# Mutating an antibody against FliS

The target was FliS, a flagellar secretion chaperone from Bacillales.

Target sequence: MGARTSAAAYQQNAFQTASPGELTLMLYNGCLKFIRLSVNAVEKNDYEAKNINVTKAQKIIRELMVTLRVENETTQQMLQLYDFAYDALVRANINNDVNALEEAASIITDFRDTWKEVIMIDRKQRHGSGVNR

Starting antibody Fv, numbered sequentially along each chain: VH: QVQLVQSGAEVKKPGASVKVSCKASGYTFTSHGMNWVRQAPRQGLEWMGMIIPLAGLTRYAQKFKDRVTMTRDTSTSTVYMELSSLRSEDTAVYYCARSSGIIALGSGMDYWGQGTLVTVSS VL: DIVMTQTPLSLSVTPGQPASISCRSSESLVGFFNLNYLYWYLHKPGQPPQLLIYLVSTRYSGVPDRFSGSGSGTDFTLKISRVEAEDVGVYYCMQTRSDDLTFGGGTKVEIK

Structure prediction before any mutation:
């Protein structure tokens, strides 16, 4: 059974041409895109567009939750944050609540930004030395 | 610009409780987790737990989980740490320390408060 | 809990000379992305602790390049290439690999 890689953090993804971390970033960026479109839709009173885009964001969060391997308090805390973001999107959809959309976006942005940094550090260290310039 | 300002020193008797505050400024309060770390006299640093202000979610070190409660007030950008059933061994400087993001994964605790001395004596 | 053991307990260094601090963990610190979740802090007299290095070898913003970190698995090192007067204080390693974050016991660095 080899070393426990960060497969849970990669969301058990089907990696074809992109690295596991790059696929996860695509999910975060997609989720944020749909949340942004939802905010725009609410501001324009386009509730059909709002529902469509909130639903797409929720689907991405559900995929992140289902594929997360919960093994310790850190990954349990990650699951709780995904759940909080999902619930915020439910509230936003029901109440046309831009603040709830922003709460969800804040959480997903933090994961996206953390993931970018971790991927960047991983790439630098894989060049053999691990020496930081 | 980022500032964490803690409440003042306290003297307590054994068995009492203490509540230390940490007021944050210079950044978006709900975008960063907040840790509590203490240092007893002539000892090292000891992590007590953290709170995620956006969600009110907490995680406590196993040693403290029965005695510590962390809360926050988003309207005043303030976190609180309450430690109950105090003993002389709880005499320490207590620090709040901001996570670089919502959770402590990644770059760690980047900004720290000035510390609050809590003295427990009979 | 992962126990973090630092050596030496103290260093007395002539200004301009190098210093090296060792940190050993009781378990592997390898986590997400096969990175080692090891951090270094400096606690100067009269100041709160400050972050120096995160994820073994990445210097935090504003940290001089005379500070460098290395290591993997259970063995890690902080090096100061030329110790200066402002480097005096207690250095701590810390890990975030486990549920309870734990610090090493500290290494006091003094100027001779």
């Amino acid at each position: 059974m080899g070393a426990r890689t960060s497969a849970a953090a990669y969301q058990q993804n089907a990696f074809q041409t992109a690295s596991p971390g790059e696929l996860t970033l695509m999910l975060y960026n997609g989720c944020l895109k749909f949340i942004r479109l939802s905010v725009n839709a609410v501001e324009k009173n386009d509730y059909e567009a709002k529902n469509i885009n909130v639903t797409k964001a929720q689907k991405i969060i559900r995929e992140l939750m289902v594929t997360l391997r919960v093994e310790n308090e850190t990954t349990q805390q990650m699951l709780q944050l995904y759940d909080f973001a999902y619930d915020a999107l439910v509230r936003a959809n029901i109440n046309n609540d831009v603040n709830a959309l922003e709460e969800a976006a804040s959480i997903i942005t933090d994961f996206r930004d953390t993931w970018k940094e971790v991927i960047m550090i991983d790439r630098k260290q894989r060049h053999g030395s691990g020496v930081n310039r | 610009q980022v500032q964490l300002v803690q409440s003042g020193a306290e003297v307590k008797k054994p068995g009492a409780s203490v509540k230390v505050s940490c007021k944050a400024s210079g950044y978006t309060f709900t975008s960063h987790g907040m840790n509590w770390v203490r240092q007893a006299p002539r000892q090292g640093l000891e992590w007590m737990g953290m709170i995620i202000p956006l969600a009110g979610l907490t995680r406590y070190a196993q040693k403290f989980k029965d005695r510590v409660t962390m809360t926050r007030d988003t309207s005043t950008s303030t976190v609180y740490m309450e430690l109950s059933s105090l003993r002389s061994e709880d005499t320490a400087v207590y620090y709040c320390a901001r996570s670089s993001g919502i959770i402590a994964l990644g770059s760690g605790m980047d900004y720290w408060g000035q510390g609050t001395l809590v003295t427990v004596s009979s | 809990d992962i126990v973090m053991t630092q050596t030496p307990l103290s260093l007395s260094v002539t200004p301009g000379q190098p210093a090296s601090i060792s940190c050993r963990s009781s378990e592997s610190l390898v986590g997400f992305f096969n990175l080692n979740y090891l951090y270094w802090y400096l606690h100067k007299p009269g100041q709160p602790p400050q972050l120096l290095i995160y994820l073994v070898s990445t210097r935090y913003s504003g940290v001089p390049d005379r500070f460098s970190g290395s290591g993997s698995g259970t063995d890690f090192t902080l090096k100061i290439s030329r110790v200066e007067a402002e480097d005096v204080g207690v250095y701590y390693c810390m890990q975030t690999r486990s549920d309870d974050l734990t610090f090493g016991g500290g290494t006091k660095v003094e100027i001779k």

Every structure and outcome here came from computational prediction, not from measurement.

## Design 1

Mutating heavy arginine 59 to valine and heavy leucine 105 to histidine had a strongly negative predicted effect, so the starting antibody remained the baseline. Heavy Arg59 had hydrogen-bonded to target Thr74 and Gln77 and rested against Glu73, while heavy Leu105 had touched target Thr114. A valine side chain cannot make those bonds, a plausible cost, but the mutant could not be placed reliably on FliS.

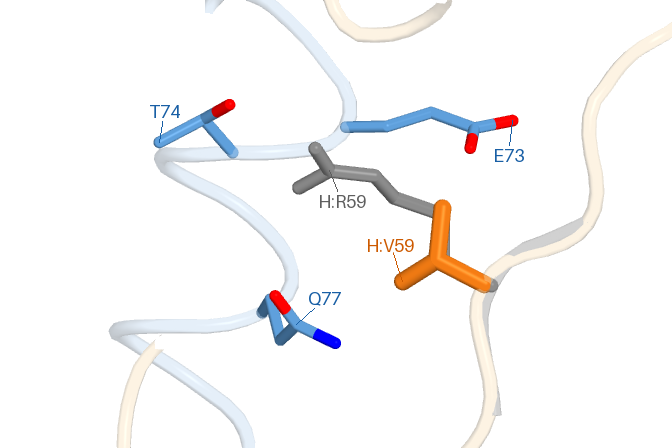
Heavy arginine 59 to valine, overlaid on the baseline pose, with the old side chain gray, the new one orange and target Glu73, Thr74 and Gln77 blue. The close-ups each come from a single predicted structure, whose polar contacts are dashed; the description keeps to bonds found in a majority of the models.

## Design 2

With heavy leucine 57 changed to isoleucine and light glycine 31 to tyrosine, the design scored above the baseline and replaced it. Heavy Ile57 kept the contacts with target Gln80 and Leu81 and added Gln77. Light Gly31 had lacked a steady partner, whereas tyrosine reached target Glu71 and Asn72, forming hydrogen bonds suited to that polar loop.

The antibody also shifted. Heavy Ser31 bonded to target Asp110, heavy Ile103 met target Met78, and the backbone of heavy Ile102 switched its hydrogen bond from target Asp110 to Thr114. Either mutation could have driven the gain.

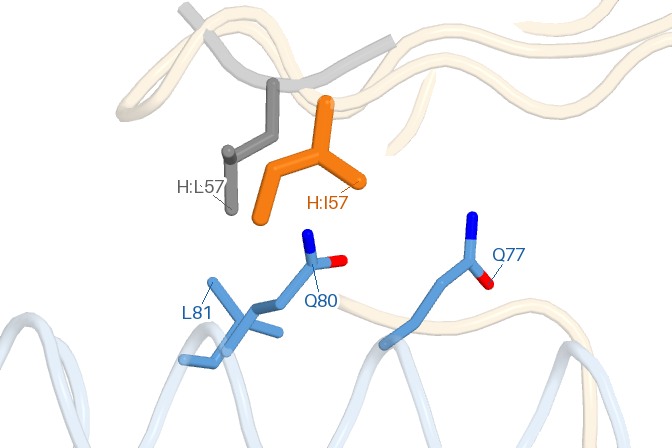
Heavy leucine 57 to isoleucine, beside target Gln77, Gln80 and Leu81.

## Design 3

Light tyrosine 31 to arginine, paired with light phenylalanine 32 to histidine, scored far below the baseline and was discarded. The tyrosine had bonded to target Glu71 and Asn72, and the phenylalanine had lain against target Thr75, Met78 and Trp115. No dependable pose emerged, though the more polar histidine may have been a poor match for that largely nonpolar patch.

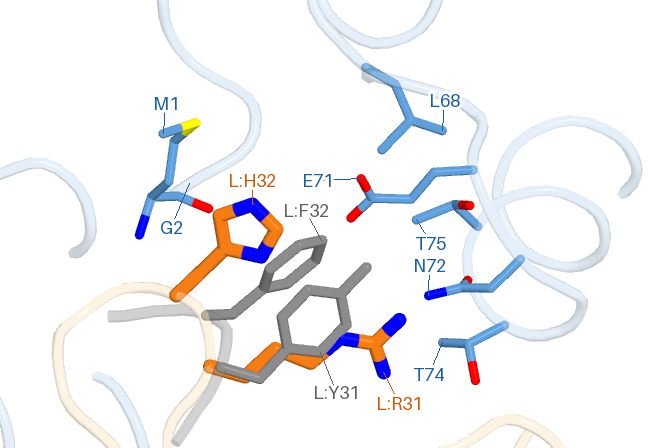
Light tyrosine 31 to arginine and phenylalanine 32 to histidine, overlaid on the baseline pose near target Glu71, Asn72, Thr74 and Thr75.

## Design 4

The predicted effect of heavy serine 31 to methionine with light tyrosine 31 to threonine was strongly negative, and neither was kept. Methionine lacks the hydroxyl serine could offer target Asp110, and threonine has much less reach than tyrosine toward target Glu71 and Asn72. Lost hydrogen bonds were thus a possible cause, although the mutant's placement was too uncertain to tell.

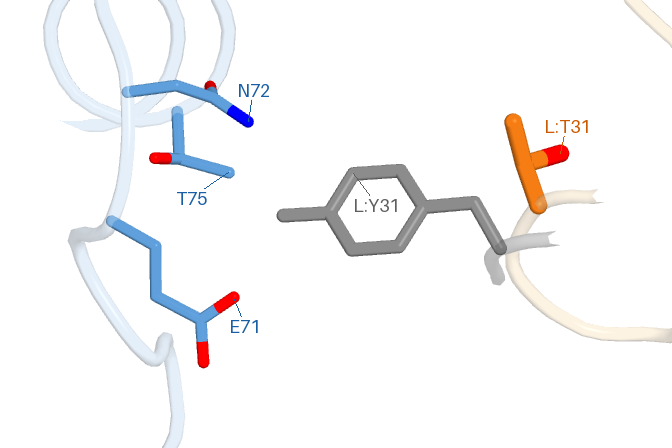
Light tyrosine 31 to threonine, with target Glu71, Asn72 and Thr75.

## Design 5

Changing heavy glycine 101 to glutamate and light leucine 55 to valine put the design far below the baseline, which stayed in place. Heavy Gly101 had only grazed target Thr114, and light Leu55 had covered target Val118 and Ile121. Glutamate may have been repelled by target Asp110 and Glu117, or valine may have been too short. Without a trustworthy pose, both remained guesses.

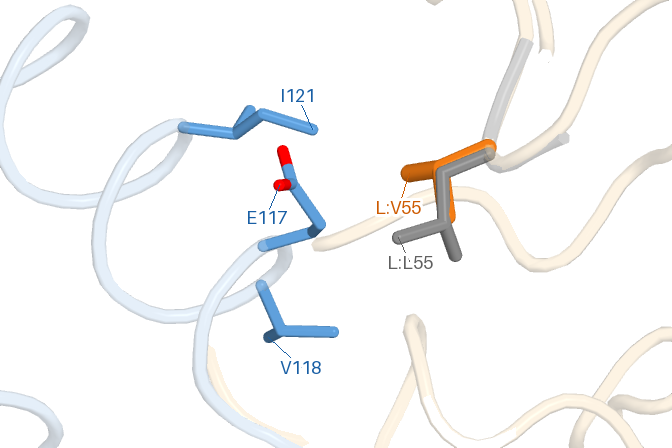
Light leucine 55 to valine, overlaid on the baseline pose beside target Glu117, Val118 and Ile121.

## Design 6

Heavy isoleucine 103 to leucine and light leucine 55 to tyrosine had a strongly positive predicted effect, and both entered the baseline. Where heavy Ile103 had touched only target Met78, leucine also reached Gln77, Leu81 and Phe111. The two side chains are the same size, so different branching may have suited this mostly hydrophobic surface. Light Tyr55 stayed on target Val118 and Ile121 and gained a backbone hydrogen bond to Gln125.

Elsewhere, heavy Ile102 regained its contact with target Ile107 and its backbone bond to Asp110, while heavy Ser31 lost its bond to that aspartate. Neither mutation was tested alone.

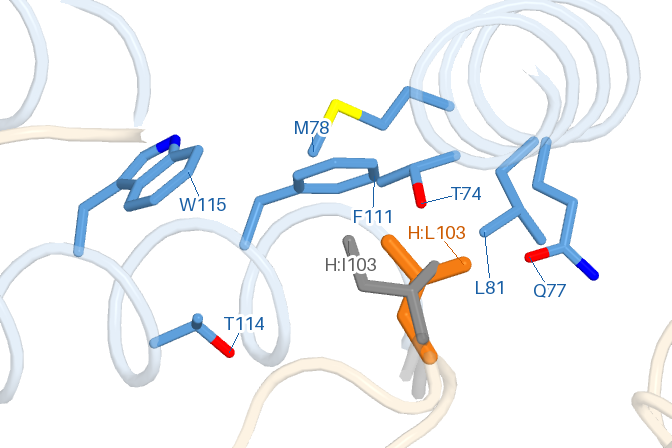
Heavy isoleucine 103 to leucine, among target Gln77, Met78, Leu81 and Phe111.

## Design 7

Light tyrosine 31 to phenylalanine with light aspartate 99 to arginine was roughly neutral, leaving the baseline unchanged. Light Phe31 exchanged hydrogen bonds to target Glu71 and Asn72 for packing against Asn72, Thr74 and Thr75. Light Arg99 removed a negative charge close to target Glu73 but lost the bond to its backbone, while the backbone of light Arg97 gained one to target Asn72. These trades may have cancelled out.

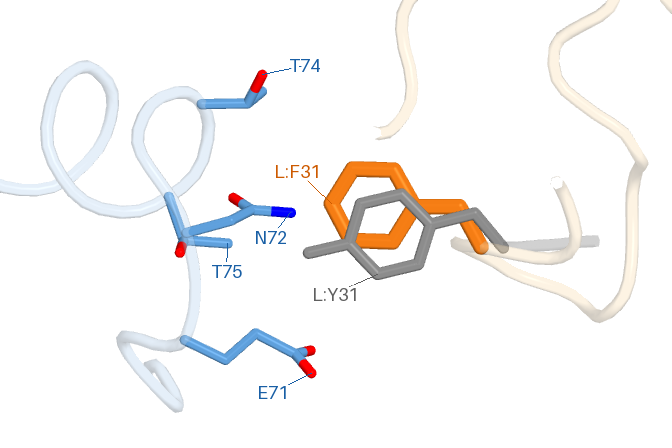
Light tyrosine 31 to phenylalanine, near target Glu71, Asn72, Thr74 and Thr75.

## Design 8

A design carrying heavy leucine 54 to aspartate and light serine 57 to threonine scored far below the baseline and was dropped. Heavy Leu54 had touched target Phe84, Glu103 and Ile107. Aspartate kept only Ile107 and sat near target Asp110, probably adding repulsion to the loss of packing. Heavy Ile102 lost its backbone bond to target Asp110, and light Thr57 merely brushed target Gln125, where serine had made a hydrogen bond.

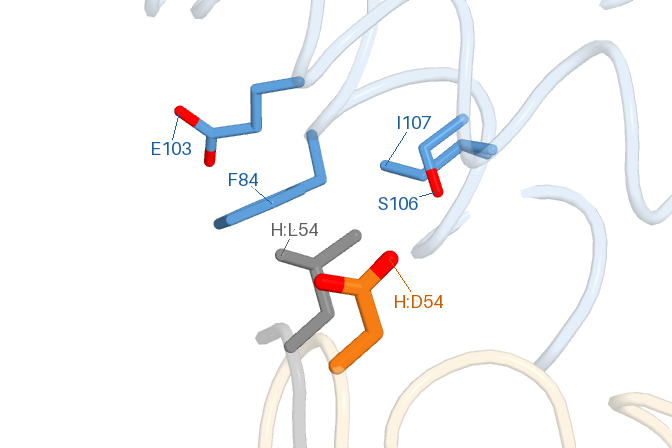
Heavy leucine 54 to aspartate, with target Phe84, Glu103, Ser106 and Ile107.

## Design 9

For heavy glycine 101 to arginine plus heavy isoleucine 102 to leucine, the predicted effect was positive, making this the new baseline. Glycine had scarcely reached target Asp110. Arginine lay along target Asp113 and Thr114, hydrogen-bonded to the Asp113 backbone and formed a salt bridge with Glu117. Heavy Leu102 preserved the isoleucine's contacts, and heavy Leu105 picked up target Trp115. A positive charge facing this acidic helix was a likely contributor, though it was not isolated.

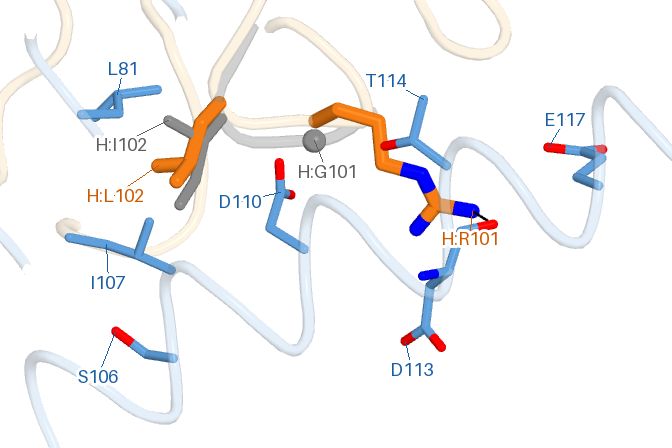
Heavy glycine 101 to arginine and isoleucine 102 to leucine, facing target Leu81, Ile107, Asp110, Asp113, Thr114 and Glu117.

## Design 10

Heavy leucine 54 to lysine and heavy leucine 105 to isoleucine scored below the baseline and were not retained. Lysine gained a salt bridge to target Asp110 and a hydrogen bond to Ser106 but left Phe84 and Glu103. Heavy Ile105 lost target Trp115, and heavy Leu102 lost its backbone bond to target Asp110. Both charges tried at heavy position 54 had now given up target Phe84, suggesting that nonpolar packing mattered there.

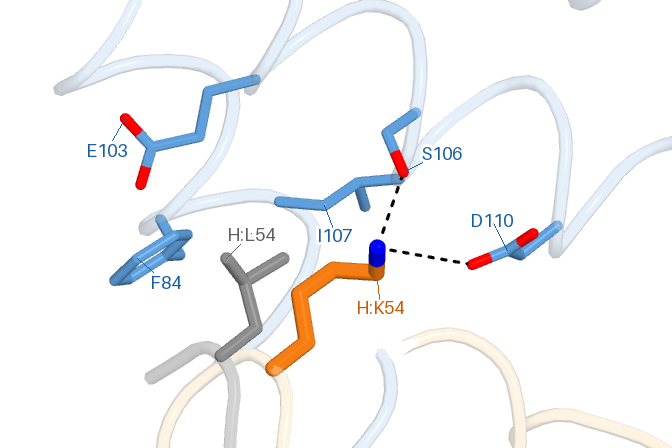
Heavy leucine 54 to lysine, beside target Phe84, Glu103, Ser106, Ile107 and Asp110.

## Design 11

Mutating light tyrosine 31 to lysine and light aspartate 99 to threonine had a strongly negative predicted effect, so the baseline held. Lysine bonded to target Thr74 instead of Asn72, while threonine still hydrogen-bonded to target Glu73. These modest local changes did not explain so large a drop. Heavy Ile57 and Leu102 both lost contact with target Leu81, which may have mattered more.

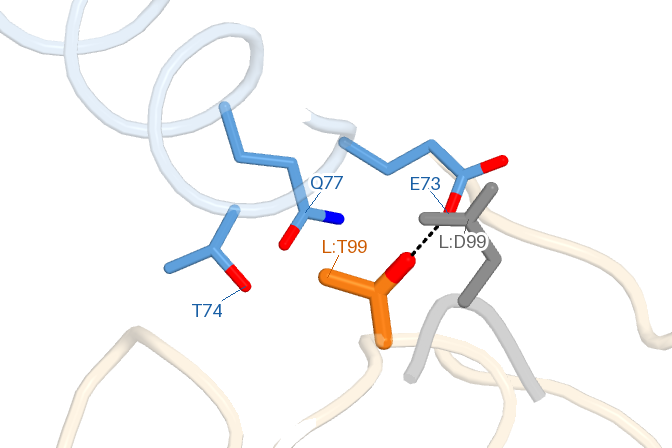
Light aspartate 99 to threonine near target Glu73, Thr74 and Gln77, with the baseline antibody overlaid on the new pose.

## Design 12

Light phenylalanine 32 to tyrosine, together with light leucine 35 to aspartate, fell far below the baseline and was set aside. The phenylalanine had contacted target Thr75, Met78 and Trp115, and the leucine target Val118, Ile121 and Asp122. The prediction offered no reliable arrangement, but both mutations added polarity at mostly nonpolar sites, and target Asp122 may have repelled the new aspartate.

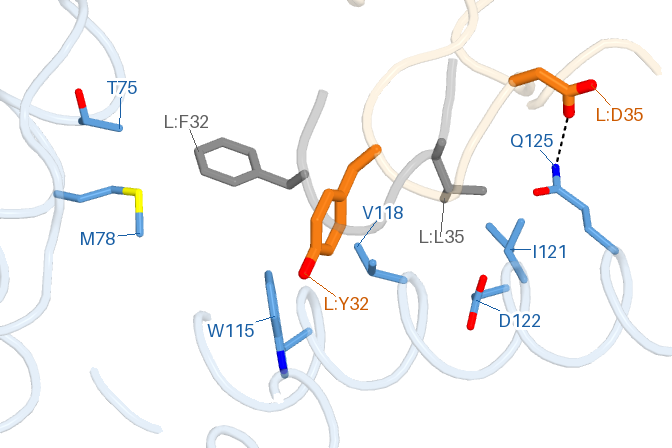
Light phenylalanine 32 to tyrosine and leucine 35 to aspartate, with target Thr75, Met78, Trp115, Val118, Ile121 and Asp122.

## Design 13

The predicted effect was negative when heavy arginine 101 and light tyrosine 31 were both mutated to lysine, and the baseline stood. Despite keeping the charge, heavy Lys101 touched only target Asp110, losing the Glu117 salt bridge and the bond to the Asp113 backbone. Arginine's reach and broad hydrogen-bonding tip may therefore have mattered. Light Lys31 again traded target Asn72 for Thr74, and light Phe32 lost target Met78, so the cause could have been shared.

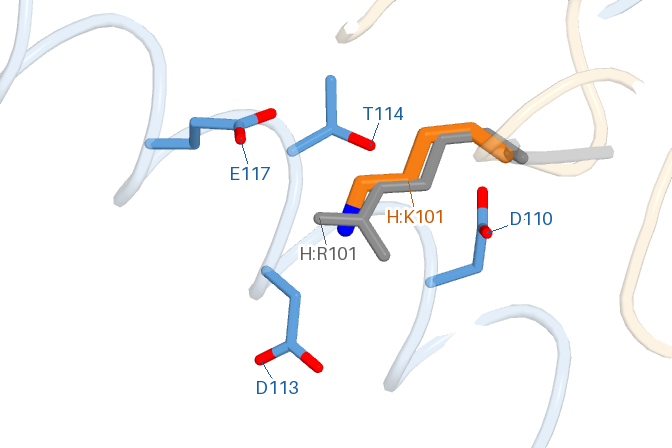
Heavy arginine 101 to lysine, alongside target Asp110, Asp113, Thr114 and Glu117.

## Design 14

Combining light tyrosine 31 to lysine with light phenylalanine 32 to tryptophan scored below the baseline, and neither mutation was adopted. Lysine made only glancing contact with target Asn72. Tryptophan left the target's Thr75, Met78 and Trp115 patch and just skimmed Thr74 and Val118, perhaps because it was too bulky. Heavy Leu103 also lost target Phe111.

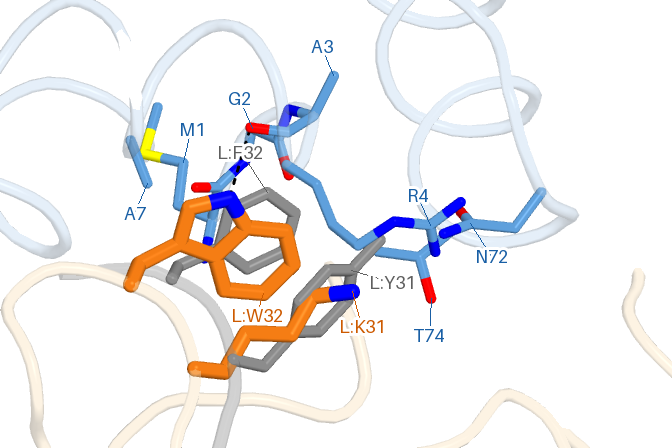
Light tyrosine 31 to lysine and phenylalanine 32 to tryptophan, near target Asn72, Thr74 and N-terminal residues including Met1 and Arg4.

## What the predictions favored

Design 9 was the best overall and scored far above the start. It carried heavy Ile57, Arg101, Leu102 and Leu103, with light Tyr31 and Tyr55.

Final sequence: VH: QVQLVQSGAEVKKPGASVKVSCKASGYTFTSHGMNWVRQAPRQGLEWMGMIIPLAGITRYAQKFKDRVTMTRDTSTSTVYMELSSLRSEDTAVYYCARSSRLLALGSGMDYWGQGTLVTVSS VL: DIVMTQTPLSLSVTPGQPASISCRSSESLVYFFNLNYLYWYLHKPGQPPQLLIYYVSTRYSGVPDRFSGSGSGTDFTLKISRVEAEDVGVYYCMQTRSDDLTFGGGTKVEIK

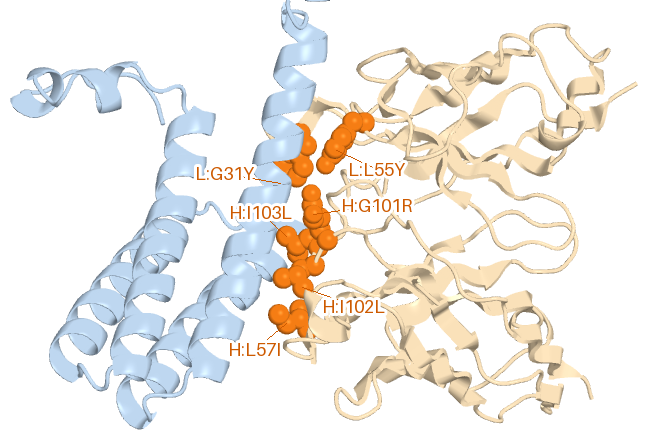
The final complex, with FliS pale blue, the antibody pale orange and side chains that differ from the start as orange spheres.

The predictions favored hydrophobic side chains across the target's helices. Heavy Ile57, Leu102 and Leu103 gathered around target Leu81, and heavy Leu54 covered target Phe84 and Ile107. Light Phe32 and Phe33 met target Trp115, while light Leu35 and Tyr55 covered target Val118 and Ile121.

Around that core, they favored specific polar partners: heavy Arg59 for target Thr74 and Gln77, heavy Arg101 for target Asp113 and Glu117, and light Ser57 for target Gln125. Light position 31 did best with an aromatic ring beside target Asn72.

Because mutations came in pairs, lessons about single positions remained inferences. With that caveat, the predictions argued against charge at heavy 54, acidic residues at heavy 101 or light 35, a larger or more polar ring at light 32, and new polar bonds gained at the expense of hydrophobic packing.